Engineer: How does an antibody grip a surface crowded with glutamates? This site on a bacterial DPH-type MB domain-containing protein spreads them over a helix, a strand and nearby loops, among hydrophobic side chains, and burying a carboxylate without a partner is costly.

The target sequence is MNIVYDSDLSDELKPSVEEVIKESITEPCSCGCDEIYVSIQDGNKIDVKCYDCGTSYFELEVEIEEEEIAT

The starting antibody Fv is VH: EVQLQESGPGLVQPSQSLSITCTVSGFSLTKNNVHWVRQSPGKGLEWLGVIFSVGLRSYNAAFISRLSISKDNSKSQVFFKMNSLQTNDTAIYFCVRSEKFEKELDYWGQGTLVTVSA VL: DVLMTQTPLSLPVSLGDQASISCRSSQTLRDSNGTYLLEWYLQKPGQSPKLLIYKASNRFSGVPDRFSGSGSGTDFTLKISRVEAADLGVYYCFQSAKFPFTFGGGTKLEIK

Computed backbone of the complex, before any changes:
């Protein structure tokens, strides 16, 4: 499974987003595509969708707890 | 001994907001996901959303415009907020665990009844 | 959304009978590893749902071996070999293959 990130998505968020995608998306899109496009809107709304047909798998909302850095 | 416990208001008036706190013990919120599920006579069991161990959230599209989930890892608390309640939002609300990278909802809170009545 | 259809809605039994509950999904629940992301829960009166079976056929910790899950693709079955009073309540199937996650409508196991 290949993940393509929009340029507006910060490098800091990519590991967390990738982890959730790998946990949550375990098969190709019904259109047959196994590439995922990740975009961010308004700085906090992440859309995870099929690269080819644009069908959304789900949306993620950004809010990262500050209390633990080394996990 | 994994435990989850919901604490909510009981009674809410229409158009108001609902806030529920889920207090967890026996596991870390940095290694586990917490889901919210409600149960009502009209709709049965409904999955509302999840906060992942990494802090990202995903919501059921039917609720996304009025639902917010957050957490405080150090306090072992997950917070559920839903705006603009109506009478058909009357339900028992549960917080529920899944382990990181697992999908099954393995431990449920006892649930808290929320009644929306004028 | 993946629609989960349970049959029957109500299943009257005598103690000691075998019971069989069906769950059908509107889409396949198979992941790329061949795992079926289908769970069964029992909710006894006045209690929260309890996990019985995960990944279609694995018994959760503490679940007696008279409970067995089977099926593939879109068709899944829960069987109870010898119903005991403690098994009475409402059984739900649940899919976690695609967002939003969805439950079946429930099957009430009750005494004739």
């Amino acid at each position: 499974m290949n993940i393509v990130y929009d340029s507006d998505l910060s490098d800091e968020l990519k590991p967390s987003v990738e982890e959730v995608i790998k946990e949550s998306i375990t098969e190709p899109c019904s259109c047959g595509c196994d590439e995922i496009y990740v975009s961010i809107q308004d700085g906090n709304k992440i859309d995870v969708k099929c690269y080819d047909c644009g069908t959304s798998y789900f949306e993620l909302e950004v809010e990262i707890e500050e209390e633990e850095i080394a996990t | 001994e994994v435990q989850l416990q919901e604490s909510g208001p009981g009674l809410v008036q229409p158009s108001q907001s609902l806030s529920i706190t889920c207090t967890v013990s026996g596991f870390s919120l940095t290694k586990n996901n917490v889901h919210w599920v409600r149960q009502s006579p009209g709709k049965g069991l409904e999955w509302l959303g999840v906060i992942f161990s990494v802090g990202l959230r995903s919501y059921n599209a039917a609720f996304i415009s009025r639902l917010s989930i957050s957490k405080d890892n150090s306090k072992s608390q997950v917070f559920f907020k839903m705006n603009s309640l109506q009478t058909n939002d009357t339900a028992i609300y549960f917080c529920v665990r899944s382990e990181k990278f697992e999908k099954e909802l393995d431990y449920w809170g006892q649930g808290t009844l929320v009644t929306v009545s004028a | 959304d993946v629609l989960m259809t349970q049959t029957p809605l109500s299943l009257p039994v005598s103690l000691g009978d075998q019971a069989s509950i069906s769950c059908r999904s509107s889409q396949t629940l198979r992941d790329s590893n061949g795992t079926y992301l289908l769970e069964w829960y029992l909710q006894k009166p006045g209690q929260s749902p309890k996990l019985l079976i995960y990944k279609a056929s694995n018994r959760f910790s503490g679940v007696p071996d008279r409970f067995s899950g089977s099926g593939s693709g879109t068709d899944f079955t829960l069987k109870i070999s010898r119903v005991e009073a403690a098994d009475l309540g409402v059984y739900y199937c649940f899919q976690s293959a695609k967002f939003p996650f969805t439950f079946g409508g429930g099957t009430k196991l009750e005494i004739k």

Analyst: These structures and outcomes all come from prediction, with no binding measured. Numbering runs sequentially along each chain instead of following an antibody scheme.

Engineer: What happens with heavy-chain G55M and light-chain F99Q? Gly55, in CDR-H2, only grazes the target's Glu61 and Glu63, while Phe99, in CDR-L3, rests against its Ser24 and Phe58.

Analyst: This design is predicted to bind more weakly than the start. Met55 gains a backbone hydrogen bond with the target's Glu63, but Gln99 keeps only Phe58. Heavy-chain Phe52 and Phe101 also lose interactions with the target's Glu23, which may outweigh the gain.

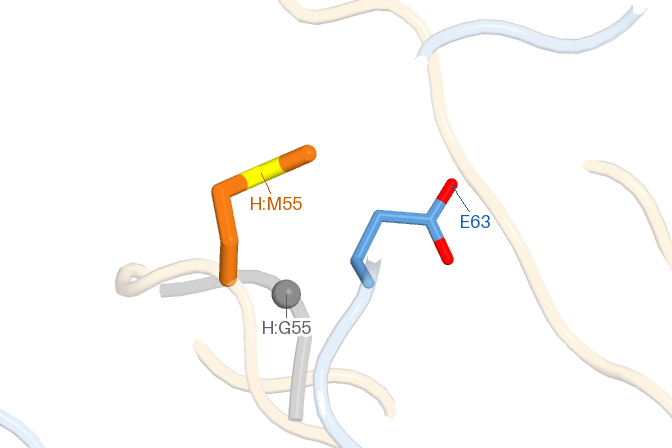
Heavy-chain G55M beside the target's Glu63, with the old side chain gray, the new one orange and target residues blue. Only one of the repeated predictions is pictured each time, with dashes for its possible hydrogen bonds; the text goes by what most predictions agree on, which may be fewer bonds.

Engineer: And heavy-chain S58P with F101L? Ser58 hydrogen-bonds to the backbone of the target's Glu59. Phe101, in CDR-H3, lies against the target's Glu19 and Glu23, and its backbone bonds to Glu23.

Analyst: The pair is predicted to destabilize the complex greatly, and no reliable arrangement emerges. Proline lacks a hydrogen-bond donor and constrains the backbone, making it a plausible cause, though the leucine may contribute.

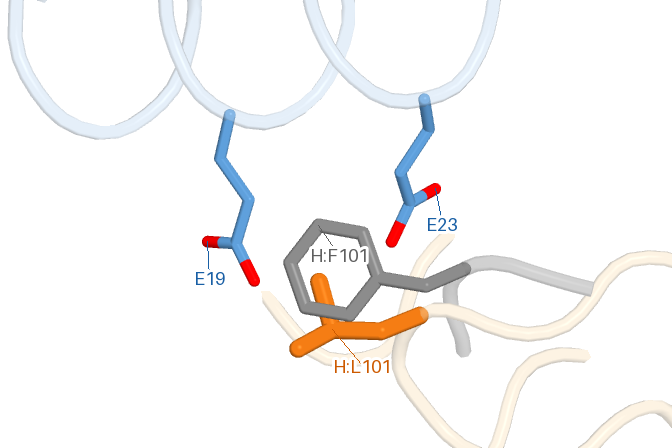
Heavy-chain F101L with the target's Glu19 and Glu23.

Engineer: What about heavy-chain N33H and light-chain D31Y? Asn33, in CDR-H1, hydrogen-bonds to the target's Glu23, and Asp31, in CDR-L1, touches its Thr26.

Analyst: Tighter binding is predicted, so this becomes the parent sequence. His33 keeps the bond and adds close contact with Glu23. Tyr31 bonds to the Glu23 backbone and, through its own backbone, to Thr26. Light-chain Ser32 loses its bonds to Thr26, but light-chain Arg30 gains a salt bridge with the target's Glu27. Better coverage of Glu23 and less negative charge could both help.

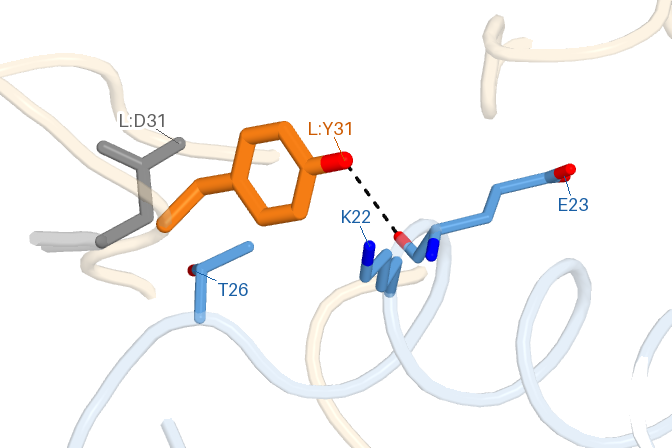
Light-chain D31Y with the target's Lys22, Glu23 and Thr26.

Engineer: Take heavy-chain L56Y and S58N. Leu56 nestles among the target's Ser16, Val17 and Val62, and Ser58 has its bond to the Glu59 backbone.

Analyst: They are predicted to bind far more weakly than the parent sequence. Yet Tyr56 hydrogen-bonds to Ser16 and also reaches the target's Ile46 and Leu60, while Asn58 keeps the Glu59 bond. The contacts don't explain the loss, although a bulky ring might strain the fit.

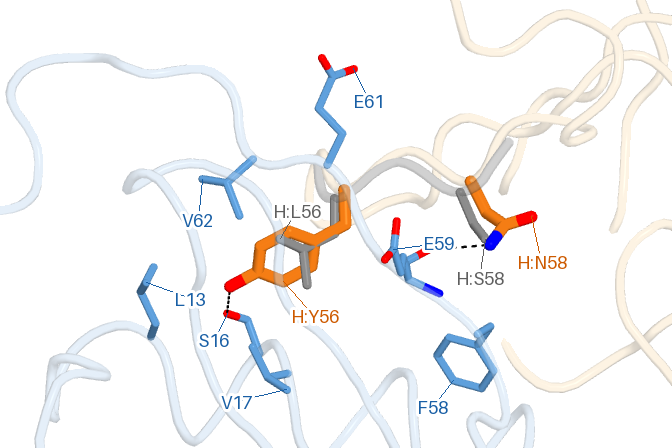
Heavy-chain L56Y and S58N among the target's Ser16, Val17, Glu59 and Val62.

Engineer: How do heavy-chain R57K and light-chain F99G fare? Arg57 forms salt bridges with the target's Glu61 and Glu63 and pairs backbone to backbone with Glu61. Phe99 touches the target's Phe58.

Analyst: A large destabilization is predicted. Lys57 keeps the backbone pairing but neither salt bridge, and heavy-chain Tyr59 loses its hydrogen bond to Glu61. Gly99 makes no lasting contact. Arginine's broad guanidinium may engage these carboxylates better than lysine's amine, but the missing ring could matter too.

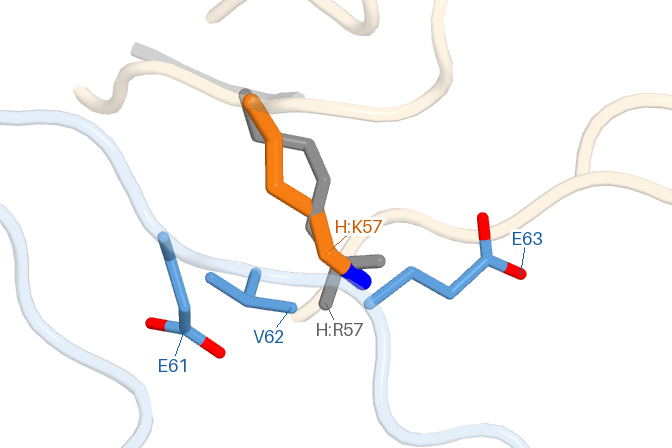
Heavy-chain R57K with the target's Glu61, Val62 and Glu63.

Engineer: Consider heavy-chain F101G with light-chain S32N. Phe101 leans on the target's Glu19 and bonds through its backbone to Glu23. Ser32 merely brushes the target's Thr26 and Glu27.

Analyst: Predicted binding is about the same, and the parent sequence stays. Gly101 preserves the bond to Glu23, which needs no side chain, and Asn32 remains peripheral. The ring seems dispensable in this setting.

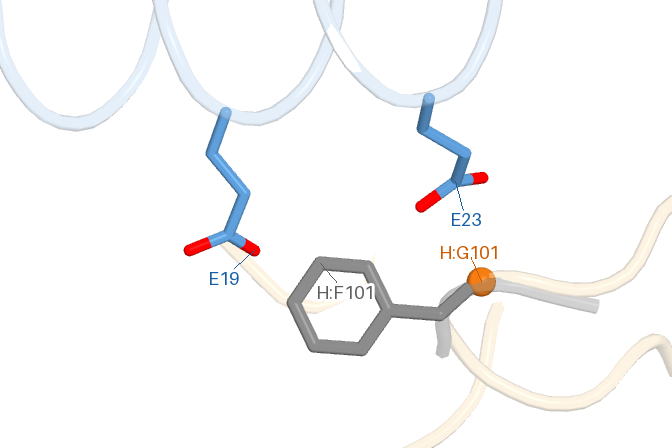
Heavy-chain F101G with the target's Glu19 and Glu23.

Engineer: Suppose heavy-chain F101G comes with K100N instead. Phe101 has those same contacts, and Lys100 forms a salt bridge with the target's Glu19.

Analyst: That combination is predicted to stabilize the complex, and both mutations enter the parent sequence. Asn100 hardly meets the target, Gly101 keeps its backbone bond, and heavy-chain Lys103 gains a hydrogen bond to the target's Ser24. Since F101G made little difference alongside light-chain S32N, K100N may be responsible, perhaps by letting CDR-H3 settle differently. An exposed salt bridge can be worth little, because water competes for both charges.

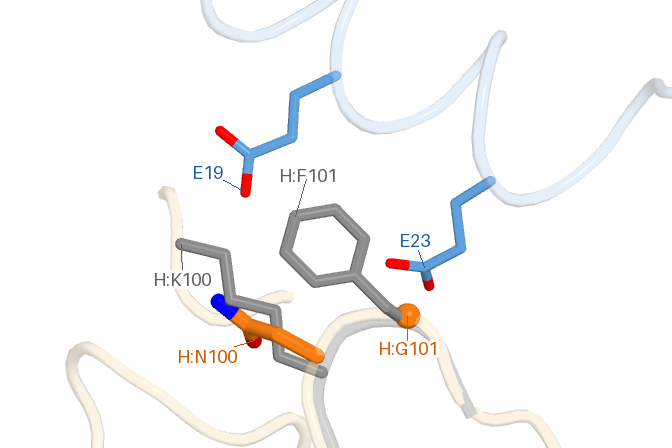
Heavy-chain K100N and F101G with the target's Glu19 and Glu23.

Engineer: Where do heavy-chain R57D and light-chain F99I lead? Arg57 has its salt bridge and backbone pairing with the target's Glu61 and touches Glu63. Phe99 still meets the target's Phe58.

Analyst: To much weaker predicted binding. Ile99 retains Phe58, but Asp57 keeps only the backbone pairing. Heavy-chain Tyr59 and Lys103 lose their hydrogen bonds, although heavy-chain Lys71 gains one to Glu63. Placing a carboxylate beside the target's glutamates probably brings repulsion.

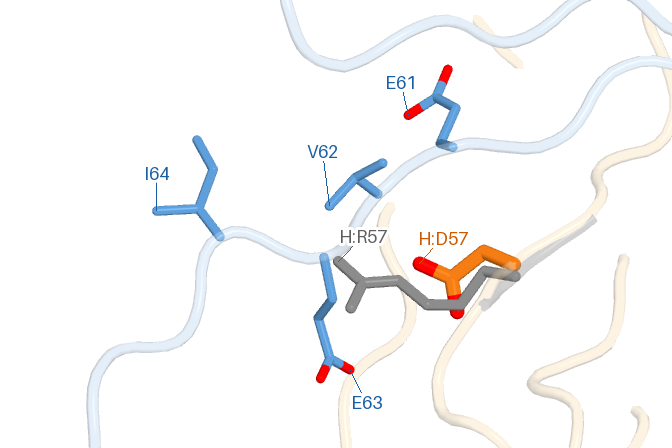
Heavy-chain R57D with the target's Glu61, Val62, Glu63 and Ile64.

Engineer: What of light-chain R30K and F99Q? Arg30 makes the salt bridge to the target's Glu27, and Phe99 sits against its Phe58.

Analyst: The complex is predicted to be about as stable, so neither is kept. Lys30 touches Glu27 without a salt bridge, Gln99 still reaches Phe58, and heavy-chain Lys103 loses its bond to the target's Ser24. Both positions look tolerant, which shifts suspicion toward heavy-chain G55M in the earlier design containing F99Q.

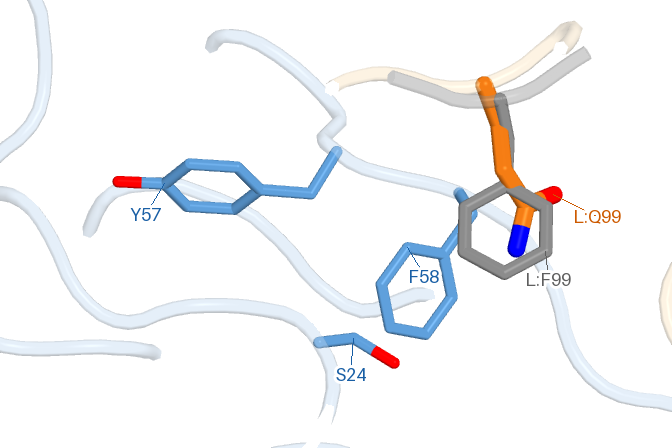
Light-chain F99Q with the target's Ser24, Tyr57 and Phe58.

Engineer: And heavy-chain L56N with N100H? Leu56 fits against the target's Ser16, Val17 and Val62, while Asn100 only skims its Glu19 and Glu23.

Analyst: This design is predicted to bind far more weakly, with no dependable placement on the target. A polar amide would shed water to sit between those valines and get little in return. That is a likely reason, though His100 cannot be excluded.

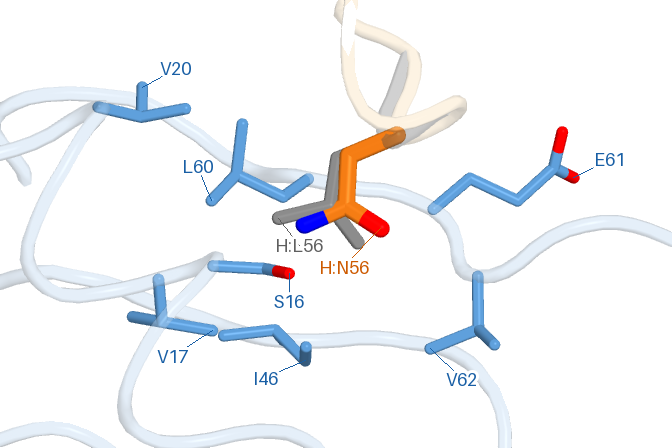
Heavy-chain L56N, laid onto the parent sequence's pose, among the target's Ser16, Val17, Val20 and Val62.

Engineer: How about heavy-chain S58T and light-chain Y31S? Ser58 bonds to the target's Glu59 backbone, and Tyr31 to its Glu23 backbone and Thr26.

Analyst: Predicted stability is essentially unchanged, as is the parent sequence. Thr58 preserves the bond, as a similar hydroxyl might. Ser31 only touches Thr26, and light-chain Arg30 loses its salt bridge, among other contacts. However, light-chain Ser32 regains its hydrogen bonds to Thr26, which may compensate.

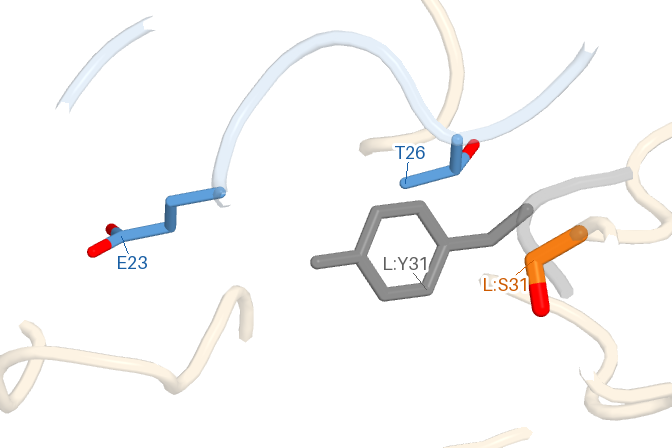
Light-chain Y31S with the target's Glu23 and Thr26.

Engineer: Now light-chain Y31H and A97L. Tyr31 has those bonds to the target's Glu23 and Thr26, and Ala97, in CDR-L3, scarcely reaches its Ser24.

Analyst: These are predicted to destabilize the complex. His31 hydrogen-bonds to Thr26 but not Glu23, and Leu97 makes little contact. Light-chain Ser32 regains a bond to Thr26, while light-chain Arg30 loses its salt bridge and heavy-chain Lys103 its bond to Ser24. The Ser31 design tolerates similar losses, so the contacts leave the cause unclear.

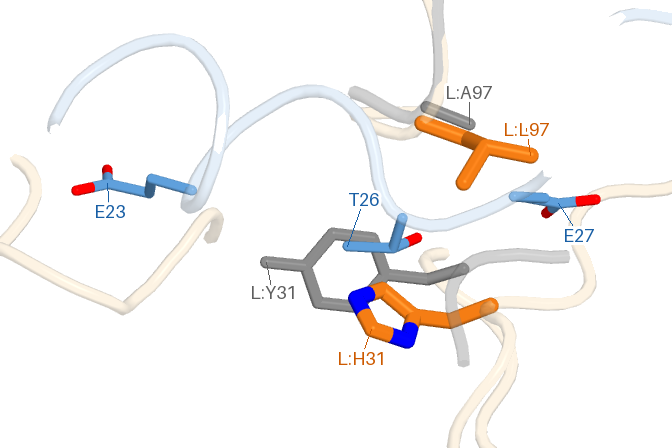
Light-chain Y31H and A97L with the target's Glu23, Thr26 and Glu27.

Engineer: What follows from heavy-chain G101F and K103R? Gly101 offers only its backbone bond to the target's Glu23. Lys103 touches Glu23 and hydrogen-bonds to the target's Ser24.

Analyst: The design is predicted to bind more tightly and becomes the parent sequence. Arg103 keeps the Ser24 bond and adds a salt bridge with Glu23. The restored Phe101 covers the target's Glu19, Lys22 and Glu23 while retaining the backbone bond. Together they probably shelter Glu23 and balance its charge, though their shares can't be separated.

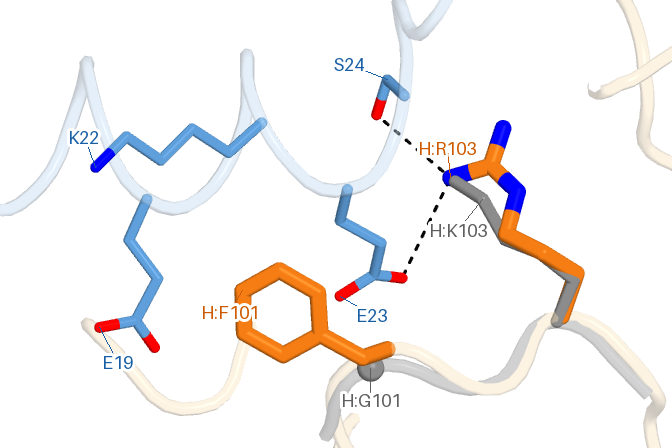
Heavy-chain K103R and G101F with the target's Glu19, Lys22, Glu23 and Ser24.

Engineer: And heavy-chain G55R with R57H? Gly55 barely reaches the target's Glu61 and Glu63. Arg57 touches both, with a salt bridge and backbone pairing to Glu61.

Analyst: Binding is predicted to be much weaker. Arg55 bonds to Glu63 through the backbone but forms no salt bridge. His57 keeps the pairing and hydrogen-bonds to Glu61, yet the salt bridge goes. Heavy-chain Tyr59 loses its bond to Glu61, as with every replacement for Arg57, suggesting that arginine organizes this patch. Losing glycine may also strain the loop.

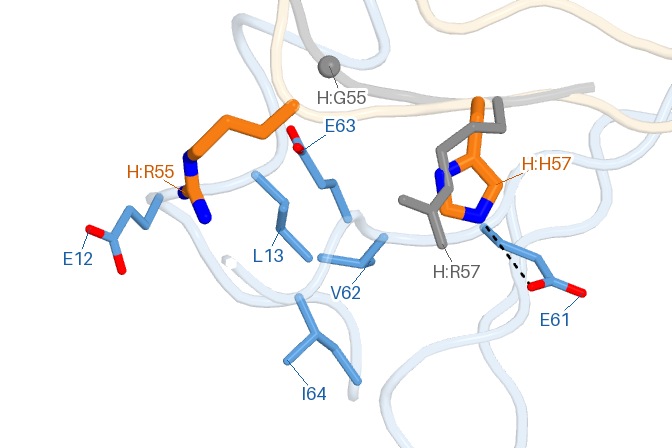
Heavy-chain R57H and G55R with the target's Glu61, Val62 and Glu63.

Engineer: What about heavy-chain F52V and E102Y? Phe52, in CDR-H2, rests on the target's Val20 and Leu60, and Glu102, in CDR-H3, only grazes its Glu23.

Analyst: They are predicted to destabilize the complex severely, leaving no trustworthy pose. Valine may be too short to cover that hydrophobic patch, or tyrosine may crowd the interface.

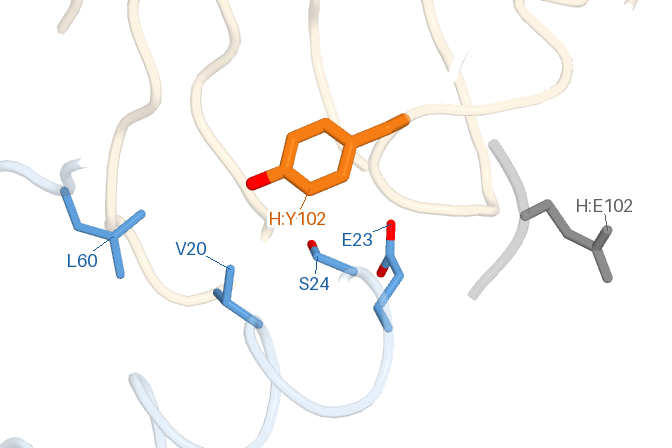
Heavy-chain E102Y, laid onto the parent sequence's pose, with the target's Val20, Glu23, Ser24 and Leu60.

Engineer: Which design comes out best overall?

Analyst: The one carrying heavy-chain N33H, K100N and K103R with light-chain D31Y, and with heavy-chain Phe101 restored. It is predicted to bind far more tightly than the start, with a confidently modelled interface.

Its sequence is VH: EVQLQESGPGLVQPSQSLSITCTVSGFSLTKNHVHWVRQSPGKGLEWLGVIFSVGLRSYNAAFISRLSISKDNSKSQVFFKMNSLQTNDTAIYFCVRSENFERELDYWGQGTLVTVSA VL: DVLMTQTPLSLPVSLGDQASISCRSSQTLRYSNGTYLLEWYLQKPGQSPKLLIYKASNRFSGVPDRFSGSGSGTDFTLKISRVEAADLGVYYCFQSAKFPFTFGGGTKLEIK

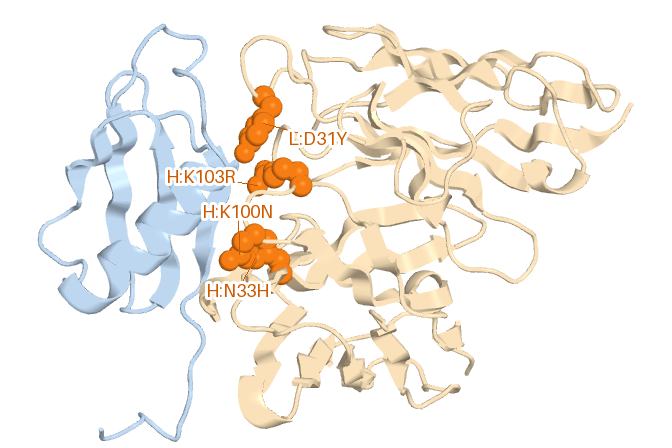
The whole final complex, with the target pale blue, the binder pale orange and side chains that differ from the start as orange spheres.

Engineer: So what does this target want from a binder?

Analyst: The predictions favor surrounding the target's Glu23 with hydrogen-bond donors, rings and a positive charge, supplied by heavy-chain His33, Phe101 and Arg103 and light-chain Tyr31. Along the target's strand, they favor heavy-chain Arg57 and Tyr59 at Glu61, and a small hydroxyl at heavy-chain position 58 for the Glu59 backbone. Between helix and strand, they favor hydrophobic heavy-chain Phe52 and Leu56.

Light-chain positions 30, 32 and 99 appear more forgiving, and the salt bridge to the target's Glu19 seems expendable. Because mutations come in pairs, individual blame is tentative. Still, the predictions argue against replacing heavy-chain Gly55 or Arg57, shrinking Phe52, making Leu56 polar or bulkier, and putting proline or asparagine at position 58.